Client: What is the target?

Consultant: It is TilS, the tRNA lysidine(34) synthetase, from a Terrabacteria group organism, possibly just one domain of it. The site spans the stretch around a short helix, several strands and their neighbouring loops.

Client: Here is the target sequence: MENNNNVCRLLRNDYIEPLYIRTRKHGDKICSKGMTGHQKVKDIFIDKKIPMKDRDLWPIVVDATDTIIWIPGIKKSKIDKSNKEKYDIILKYY

And here is the starting nanobody: DVQLVESGGGLVQPGGSLRLSCAASESIFRGYNMAWYRQGPGEQRELVAVIKDDGTAVYADSVKGRFTISRDNAKNMVYLLMSNLRPEDTAVYYCNRPNDEPWGQGTQVTVSS

The predicted pose of the binder on its target:
Amino acid sequence: MENNNNVCRLLRNDYIEPLYIRTRKHGDKICSKGMTGHQKVKDIFIDKKIPMKDRDLWPIVVDATDTIIWIPGIKKSKIDKSNKEKYDIILKYY
Amino acid sequence: DVQLVESGGGLVQPGGSLRLSCAASESIFRGYNMAWYRQGPGEQRELVAVIKDDGTAVYADSVKGRFTISRDNAKNMVYLLMSNLRPEDTAVYYCNRPNDEPWGQGTQVTVSS
Repeated sequence: MENNNNVCRLLRNDYIEPLYIRTRKHGDKICSKGMTGHQKVKDIFIDKKIPMKDRDLWPIVVDATDTIIWIPGIKKSKIDKSNKEKYDIILKYY
Repeated sequence: DVQLVESGGGLVQPGGSLRLSCAASESIFRGYNMAWYRQGPGEQRELVAVIKDDGTAVYADSVKGRFTISRDNAKNMVYLLMSNLRPEDTAVYYCNRPNDEPWGQGTQVTVSS
């Protein structure tokens, strides 16, 4: 099933402003869309075969609580909305 | 099985206070941030506050200065102290890890004169 990881749609009810971008930290986890529980960012990078040189430079979108919402191009969290659901903002990765 | 149990809700007058409790299993709680959410009548569930595993708290603007989230890591408990309650705080309150499922039954808070 196609999953467009370059687009993330959010309801403001699901996060606390502001959103910001950082690089990965040790022990980072995401509540991945379509899964139960948390998945380690380290394991996602391995599974997606992200080159070692890119892993520490890859953008990660978090909210004010430092909860990971989206790893652009790679993985979306459970709070990602489809285009058929209500959402307040749309984020795009080029 | 029962992994998250919210309690402490009730009927309170405007300006009153309540303290909510959340009991979590160790597997849900240890090493994770914990959050309170609420869902009012006919509304979408909304994130209210997060308490990080190191004790740092972050709040939605609607509750800043009135609500205090805290945790007891030895007991796997999360609390929400609600002060100066308003009718718009009427909701079912839920605890969980941020963005996680499943949800508990929640605890009803009703602010009414």

Consultant: Numbering runs sequentially along each chain, with no antibody scheme. All the structures and binding outcomes here are predicted, and none is measured.

Client: What does V58Y/N99H do?

Consultant: Val58 in the binder's CDR2 rests on target Ile16, Ala64 and Thr65, and Asn99 in CDR3 touches target Ile79. Computed binding holds steady, so the parent sequence stays. His99 adds target Cys31, Thr67 and Ile69, but Tyr58 loses Ile16 and binder Lys52 leaves Thr65. Gains and losses may cancel.

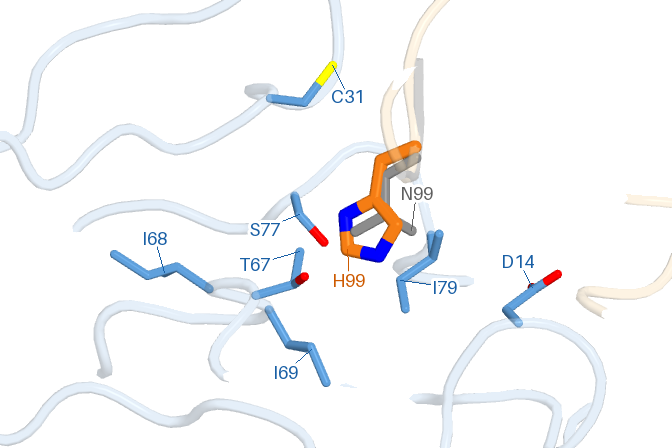
N99H near target Cys31, Thr67, Ile69 and Ile79, with the old side chain gray, the new one orange and target residues blue. The close-ups each come from a single predicted structure, whose polar contacts are dashed; the description keeps to bonds found in a majority of the models.

Client: And Y59L?

Consultant: Tyr59 in CDR2 only grazes target Ile16. Predicted affinity is essentially unchanged, and the change is not kept. Leucine makes the same faint contact, so the ring probably adds little.

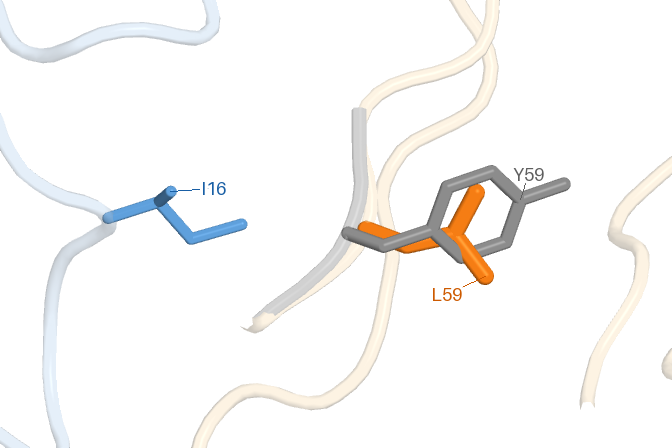
Y59L beside target Ile16.

Client: What about V50T?

Consultant: Val50 in CDR2 lies against target Thr65. Computed binding goes down sharply. Thr50 keeps that contact, but binder Lys52 leaves Thr65 and forms a salt bridge with target Asp66, close to the like charge of target Lys25. Threonine is about valine's size, so putting a hydroxyl into a nonpolar contact is the likely cost.

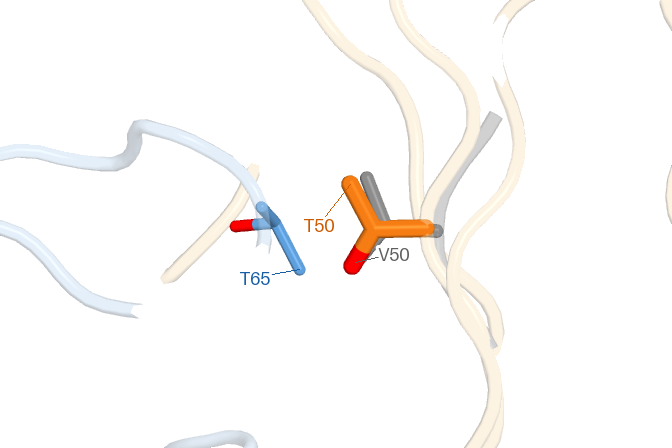
V50T beside target Thr65.

Client: How does V58M/D100L fare?

Consultant: Val58 covers target Ile16, Ala64 and Thr65, while Asp100 in CDR3 meets target Cys31 and His38. This design is much less likely to bind, by the model. No reliable binding arrangement emerges, so neither the longer side chain nor the lost charge can be singled out.

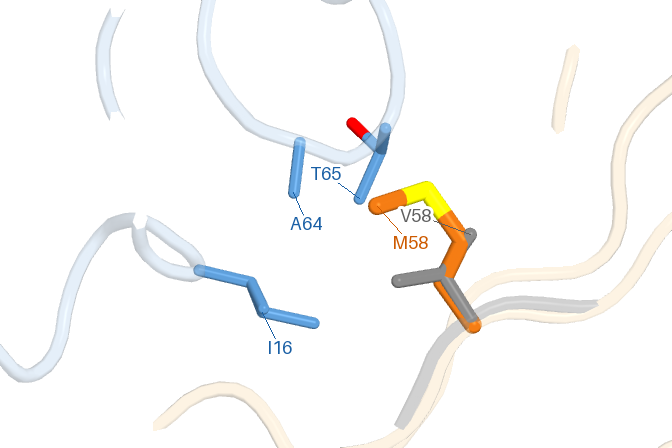
V58M laid onto the parent's pose, near target Ile16, Ala64 and Thr65.

Client: What happens with Y32T?

Consultant: The ring of Tyr32 in CDR1 sits against target Lys29 and His38. Predicted affinity falls. Thr32 makes no lasting target contact, and binder Asp100 also loses His38. Threonine is probably too short to cover this surface.

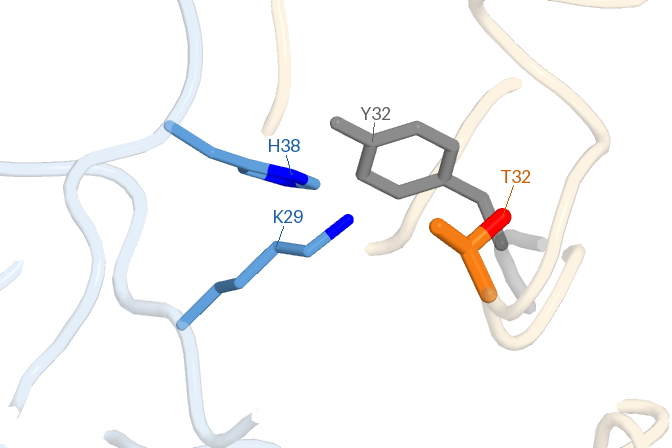
Y32T near target Lys29 and His38.

Client: And Y32H/K52F?

Consultant: Tyr32 meets target Lys29 and His38, and Lys52 in CDR2 lies along target Thr65. The pair is expected to reduce affinity greatly, and the binder's placement becomes uncertain. Histidine may cover too little, or a rigid phenyl ring may fit poorly in place of flexible lysine.

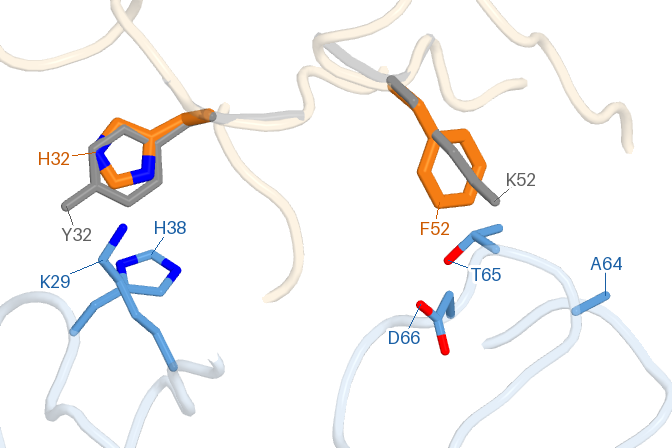
Y32H/K52F laid onto the parent's pose, near target Lys29, His38, Thr65 and Asp66.

Client: What does Y32F/N33F give?

Consultant: Alongside Tyr32 and its contacts with target Lys29 and His38, Asn33 in CDR1 just brushes target Thr65. Computed binding goes far down, with no dependable model of the complex. Bulk at binder position 33 is a plausible cause, though the lost tyrosine hydroxyl could also matter.

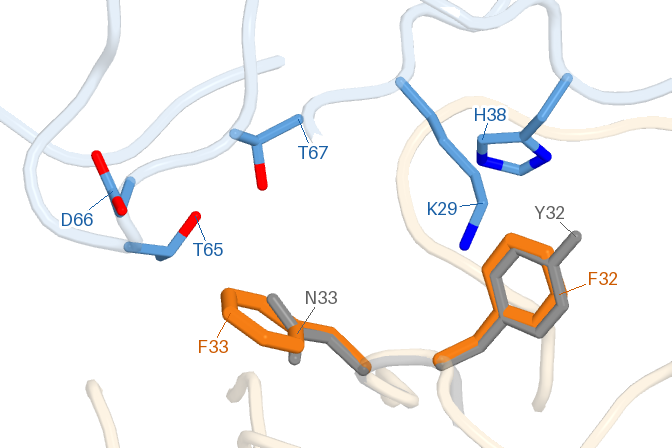
Y32F/N33F laid onto the parent's pose, near target Lys29, His38, Thr65 and Thr67.

Client: How about P98E?

Consultant: Pro98 in CDR3 presses on target Thr67. Predicted affinity falls steeply, and the binder finds no convincing position. Glutamate may be unwelcome because it brings a negative charge near target Asp63.

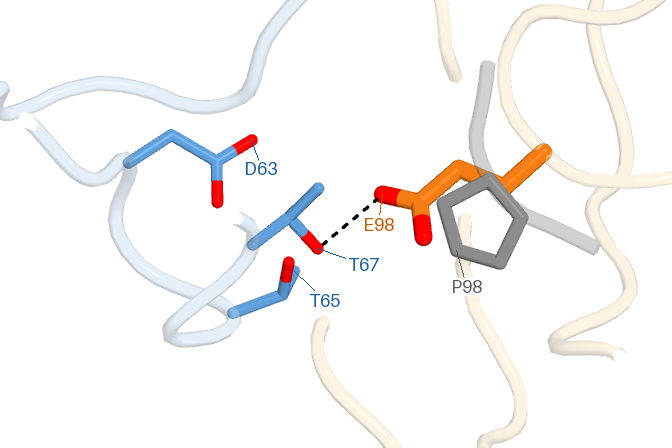
P98E near target Asp63, Thr65 and Thr67.

Client: And P98V/N99F?

Consultant: Pro98 contacts target Thr67, and Asn99 touches only target Ile79. This design is more likely to bind, by the model, and becomes the parent sequence. Val98 keeps Thr67, while Phe99 spreads over target Tyr15, Thr67, Ile68, Ile69 and Ile79. The backbone of binder Gly31 gains a hydrogen bond to target Lys29, and binder Asp100 trades target His38 for a salt bridge with Lys78. Covering a largely hydrophobic patch probably helps, but the two changes share the credit.

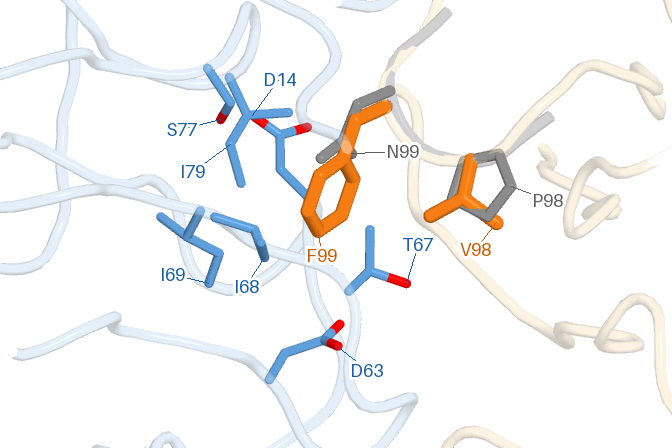
P98V/N99F near target Thr67, Ile68, Ile69 and Ile79.

Client: What does N33D do on that background?

Consultant: Asn33 now lightly touches target Thr67. Predicted affinity rises, and N33D joins P98V/N99F in the parent sequence. Aspartate touches Thr67 just as lightly, so its contacts do not explain the gain.

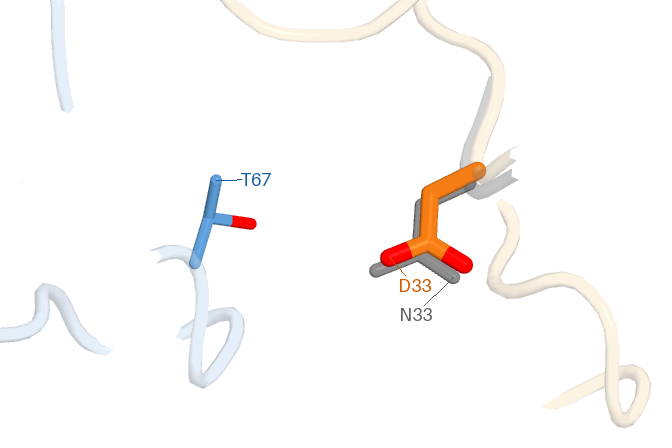
N33D beside target Thr67.

Client: What about K52L/V98L?

Consultant: In this parent, Lys52 lies on target Thr65 and hydrogen bonds to its backbone, and Val98 contacts target Thr67. Computed binding goes down a long way. Leu52 cannot make that bond and hardly reaches Thr65, while Leu98 keeps Thr67. Binder Tyr32 loses target Lys29, binder Arg97 loses target His38, and binder Phe99 shifts from target Tyr15 toward Cys31. Either change could be unseating the loops.

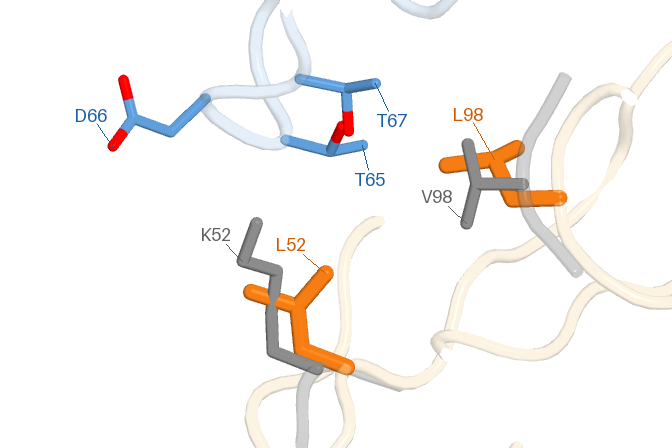
K52L/V98L near target Thr65, Asp66 and Thr67.

Client: And G31D/F99L?

Consultant: Gly31 in CDR1 bonds through its backbone to target Lys29, and Phe99 covers target Tyr15, Thr67, Ile69 and Ile79. By the model, the result is far less likely to bind. Asp31 only skims Lys29 despite the opposite charge. Leu99 gains target Cys31 but loses Tyr15 and Ile69, and binder Arg97 leaves target His38. The lost bond and the smaller hydrophobic footprint may both contribute.

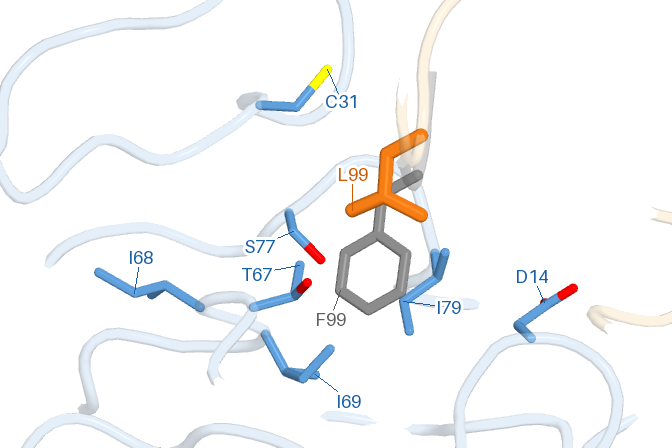
F99L near target Cys31, Thr67, Ile69 and Ile79.

Client: How does R97N fare?

Consultant: Arg97 in CDR3 lies against target His38. The change is expected to reduce affinity substantially. Asn97 scarcely reaches His38, and binder Phe99 loses target Tyr15. Arginine's length probably both supplies the contact and helps position the loop.

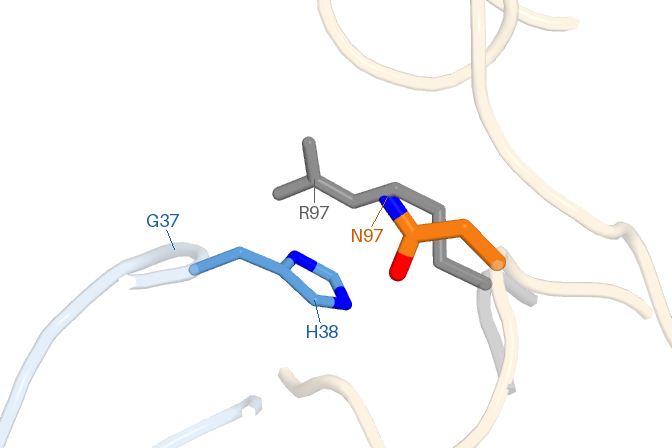
R97N near target Gly37 and His38.

Client: What happens with D33L?

Consultant: Asp33 has only its slight contact with target Thr67. Predicted affinity falls heavily, and no trustworthy complex forms. Together with the asparagine and phenylalanine variants, this suggests that the position suits a small polar side chain, preferably an acidic one.

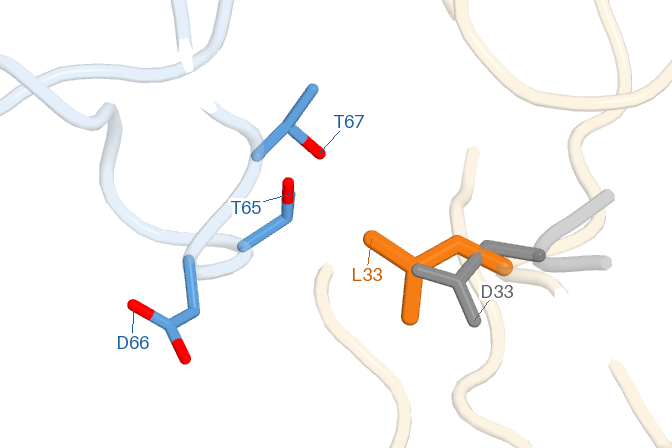
D33L near target Thr65, Asp66 and Thr67.

Client: And E101L?

Consultant: Glu101 in CDR3 makes glancing contact with target Lys78. Computed binding goes down markedly. Leu101 has no persistent target contact, binder Gly31 loses its bond to target Lys29, and binder Tyr32 comes off target Lys29 and His38. The glutamate may help orient the binder through its charge or by shaping the loop.

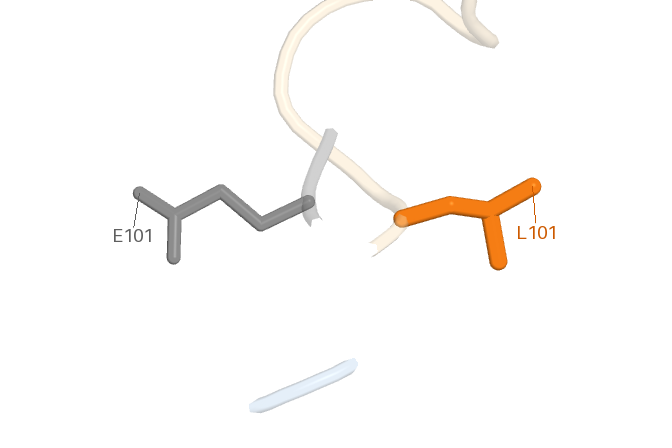
E101L with the earlier binder laid onto the new pose and no target residue close enough to draw.

Client: What does Y59W/F99Y do?

Consultant: Tyr59 brushes target Ile16, and Phe99 sits on target Tyr15, Thr67, Ile69 and Ile79. The design is less likely to bind, by the model. Trp59 still only brushes Ile16. Tyr99 gains a hydrogen bond to target Asp63 but loses Tyr15. Burying a hydroxyl may cost more than the bond repays, although the tryptophan cannot be ruled out.

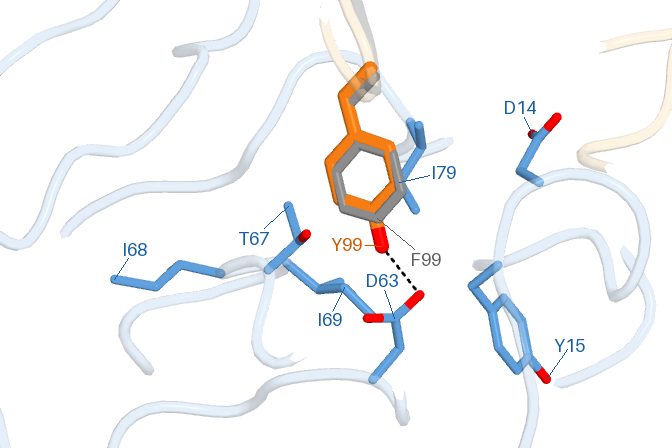
F99Y near target Tyr15, Asp63, Thr67, Ile69 and Ile79.

Client: How about Y59D/D100F?

Consultant: Tyr59 is at the fringe of target Ile16, and Asp100 in this parent contacts target Cys31. Predicted affinity falls sharply, leaving no clear binding mode. Both designs that make binder position 100 hydrophobic fare badly, which hints at a need for aspartate, but each carries another change.

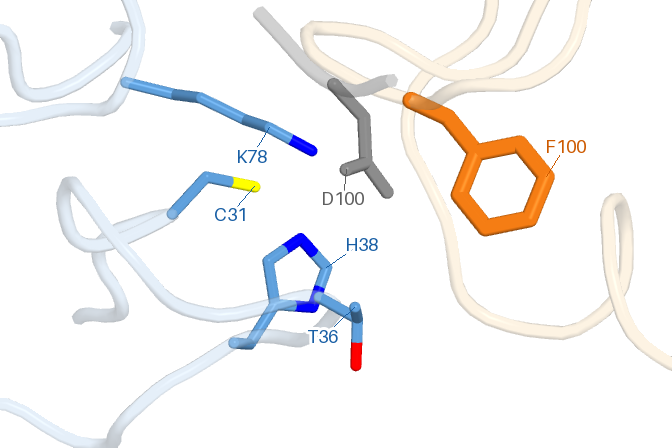
D100F near target Cys31, Thr36, His38 and Lys78.

Client: And V50N?

Consultant: Val50 still rests on target Thr65. The change is expected to reduce affinity greatly. Asn50 keeps that contact and hydrogen bonds to target Thr65 and Thr67, yet binder Phe99 loses target Tyr15. As with threonine, a polar group here seems to disturb the surrounding fit, and new hydrogen bonds do not compensate.

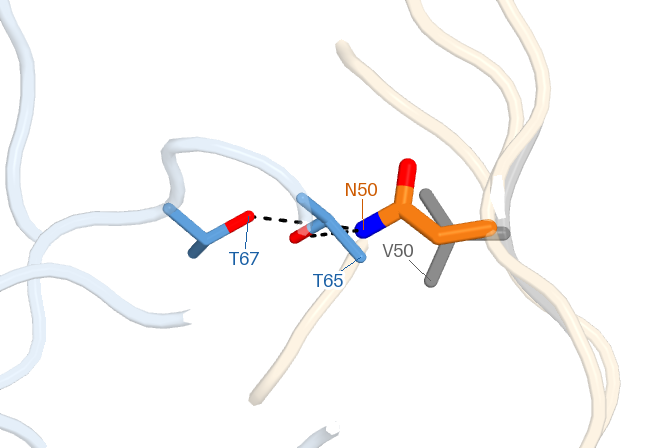
V50N near target Thr65 and Thr67.

Client: Which design is best overall?

Consultant: The one carrying N33D/P98V/N99F. Its computed binding is far above that of the start, and its interface is predicted with confidence.

Its sequence is: DVQLVESGGGLVQPGGSLRLSCAASESIFRGYDMAWYRQGPGEQRELVAVIKDDGTAVYADSVKGRFTISRDNAKNMVYLLMSNLRPEDTAVYYCNRVFDEPWGQGTQVTVSS

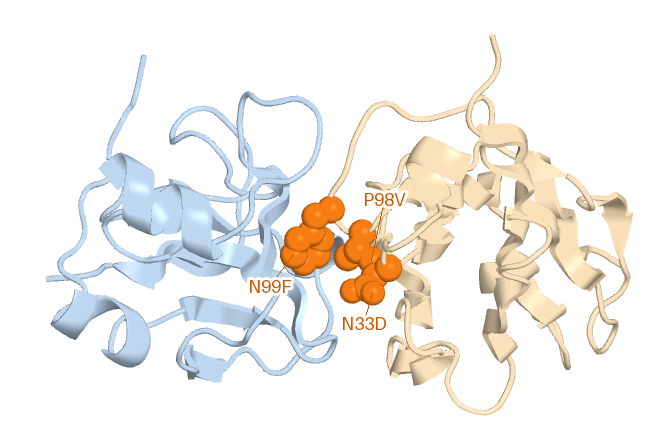
The whole final complex, with the target pale blue, the binder pale orange and the side chains that differ from the start as orange spheres.

Client: So what does this target want from a binder?

Consultant: In CDR3, the predictions favor Val98 on target Thr67 together with Phe99 on the patch of target Tyr15, Thr67, Ile69 and Ile79. They also favor long Arg97 against target His38, acidic Glu101 and, less certainly, Asp100 by target Cys31.

In CDR1, they favor the Tyr32 ring on target Lys29 and His38, a small acidic residue at 33, and probably Gly31 with its backbone bond to Lys29. In CDR2, nonpolar Val50 suits target Thr65. Lys52 and Val58 also contact Thr65, but are only ever changed in pairs. Binder position 59 tolerates leucine.

In the binder's framework, Glu46 and Leu47 meet the target stretch from Asn13 to Ile16, with a backbone hydrogen bond between Leu47 and Asn13, though neither is varied.

The predictions argue against polar side chains at binder position 50, short ones at 32 or 97, glutamate at 98, and leucine at 33 or 101. An extra hydrogen bond does not ensure better predicted affinity, and a residue that hardly touches the target may still matter.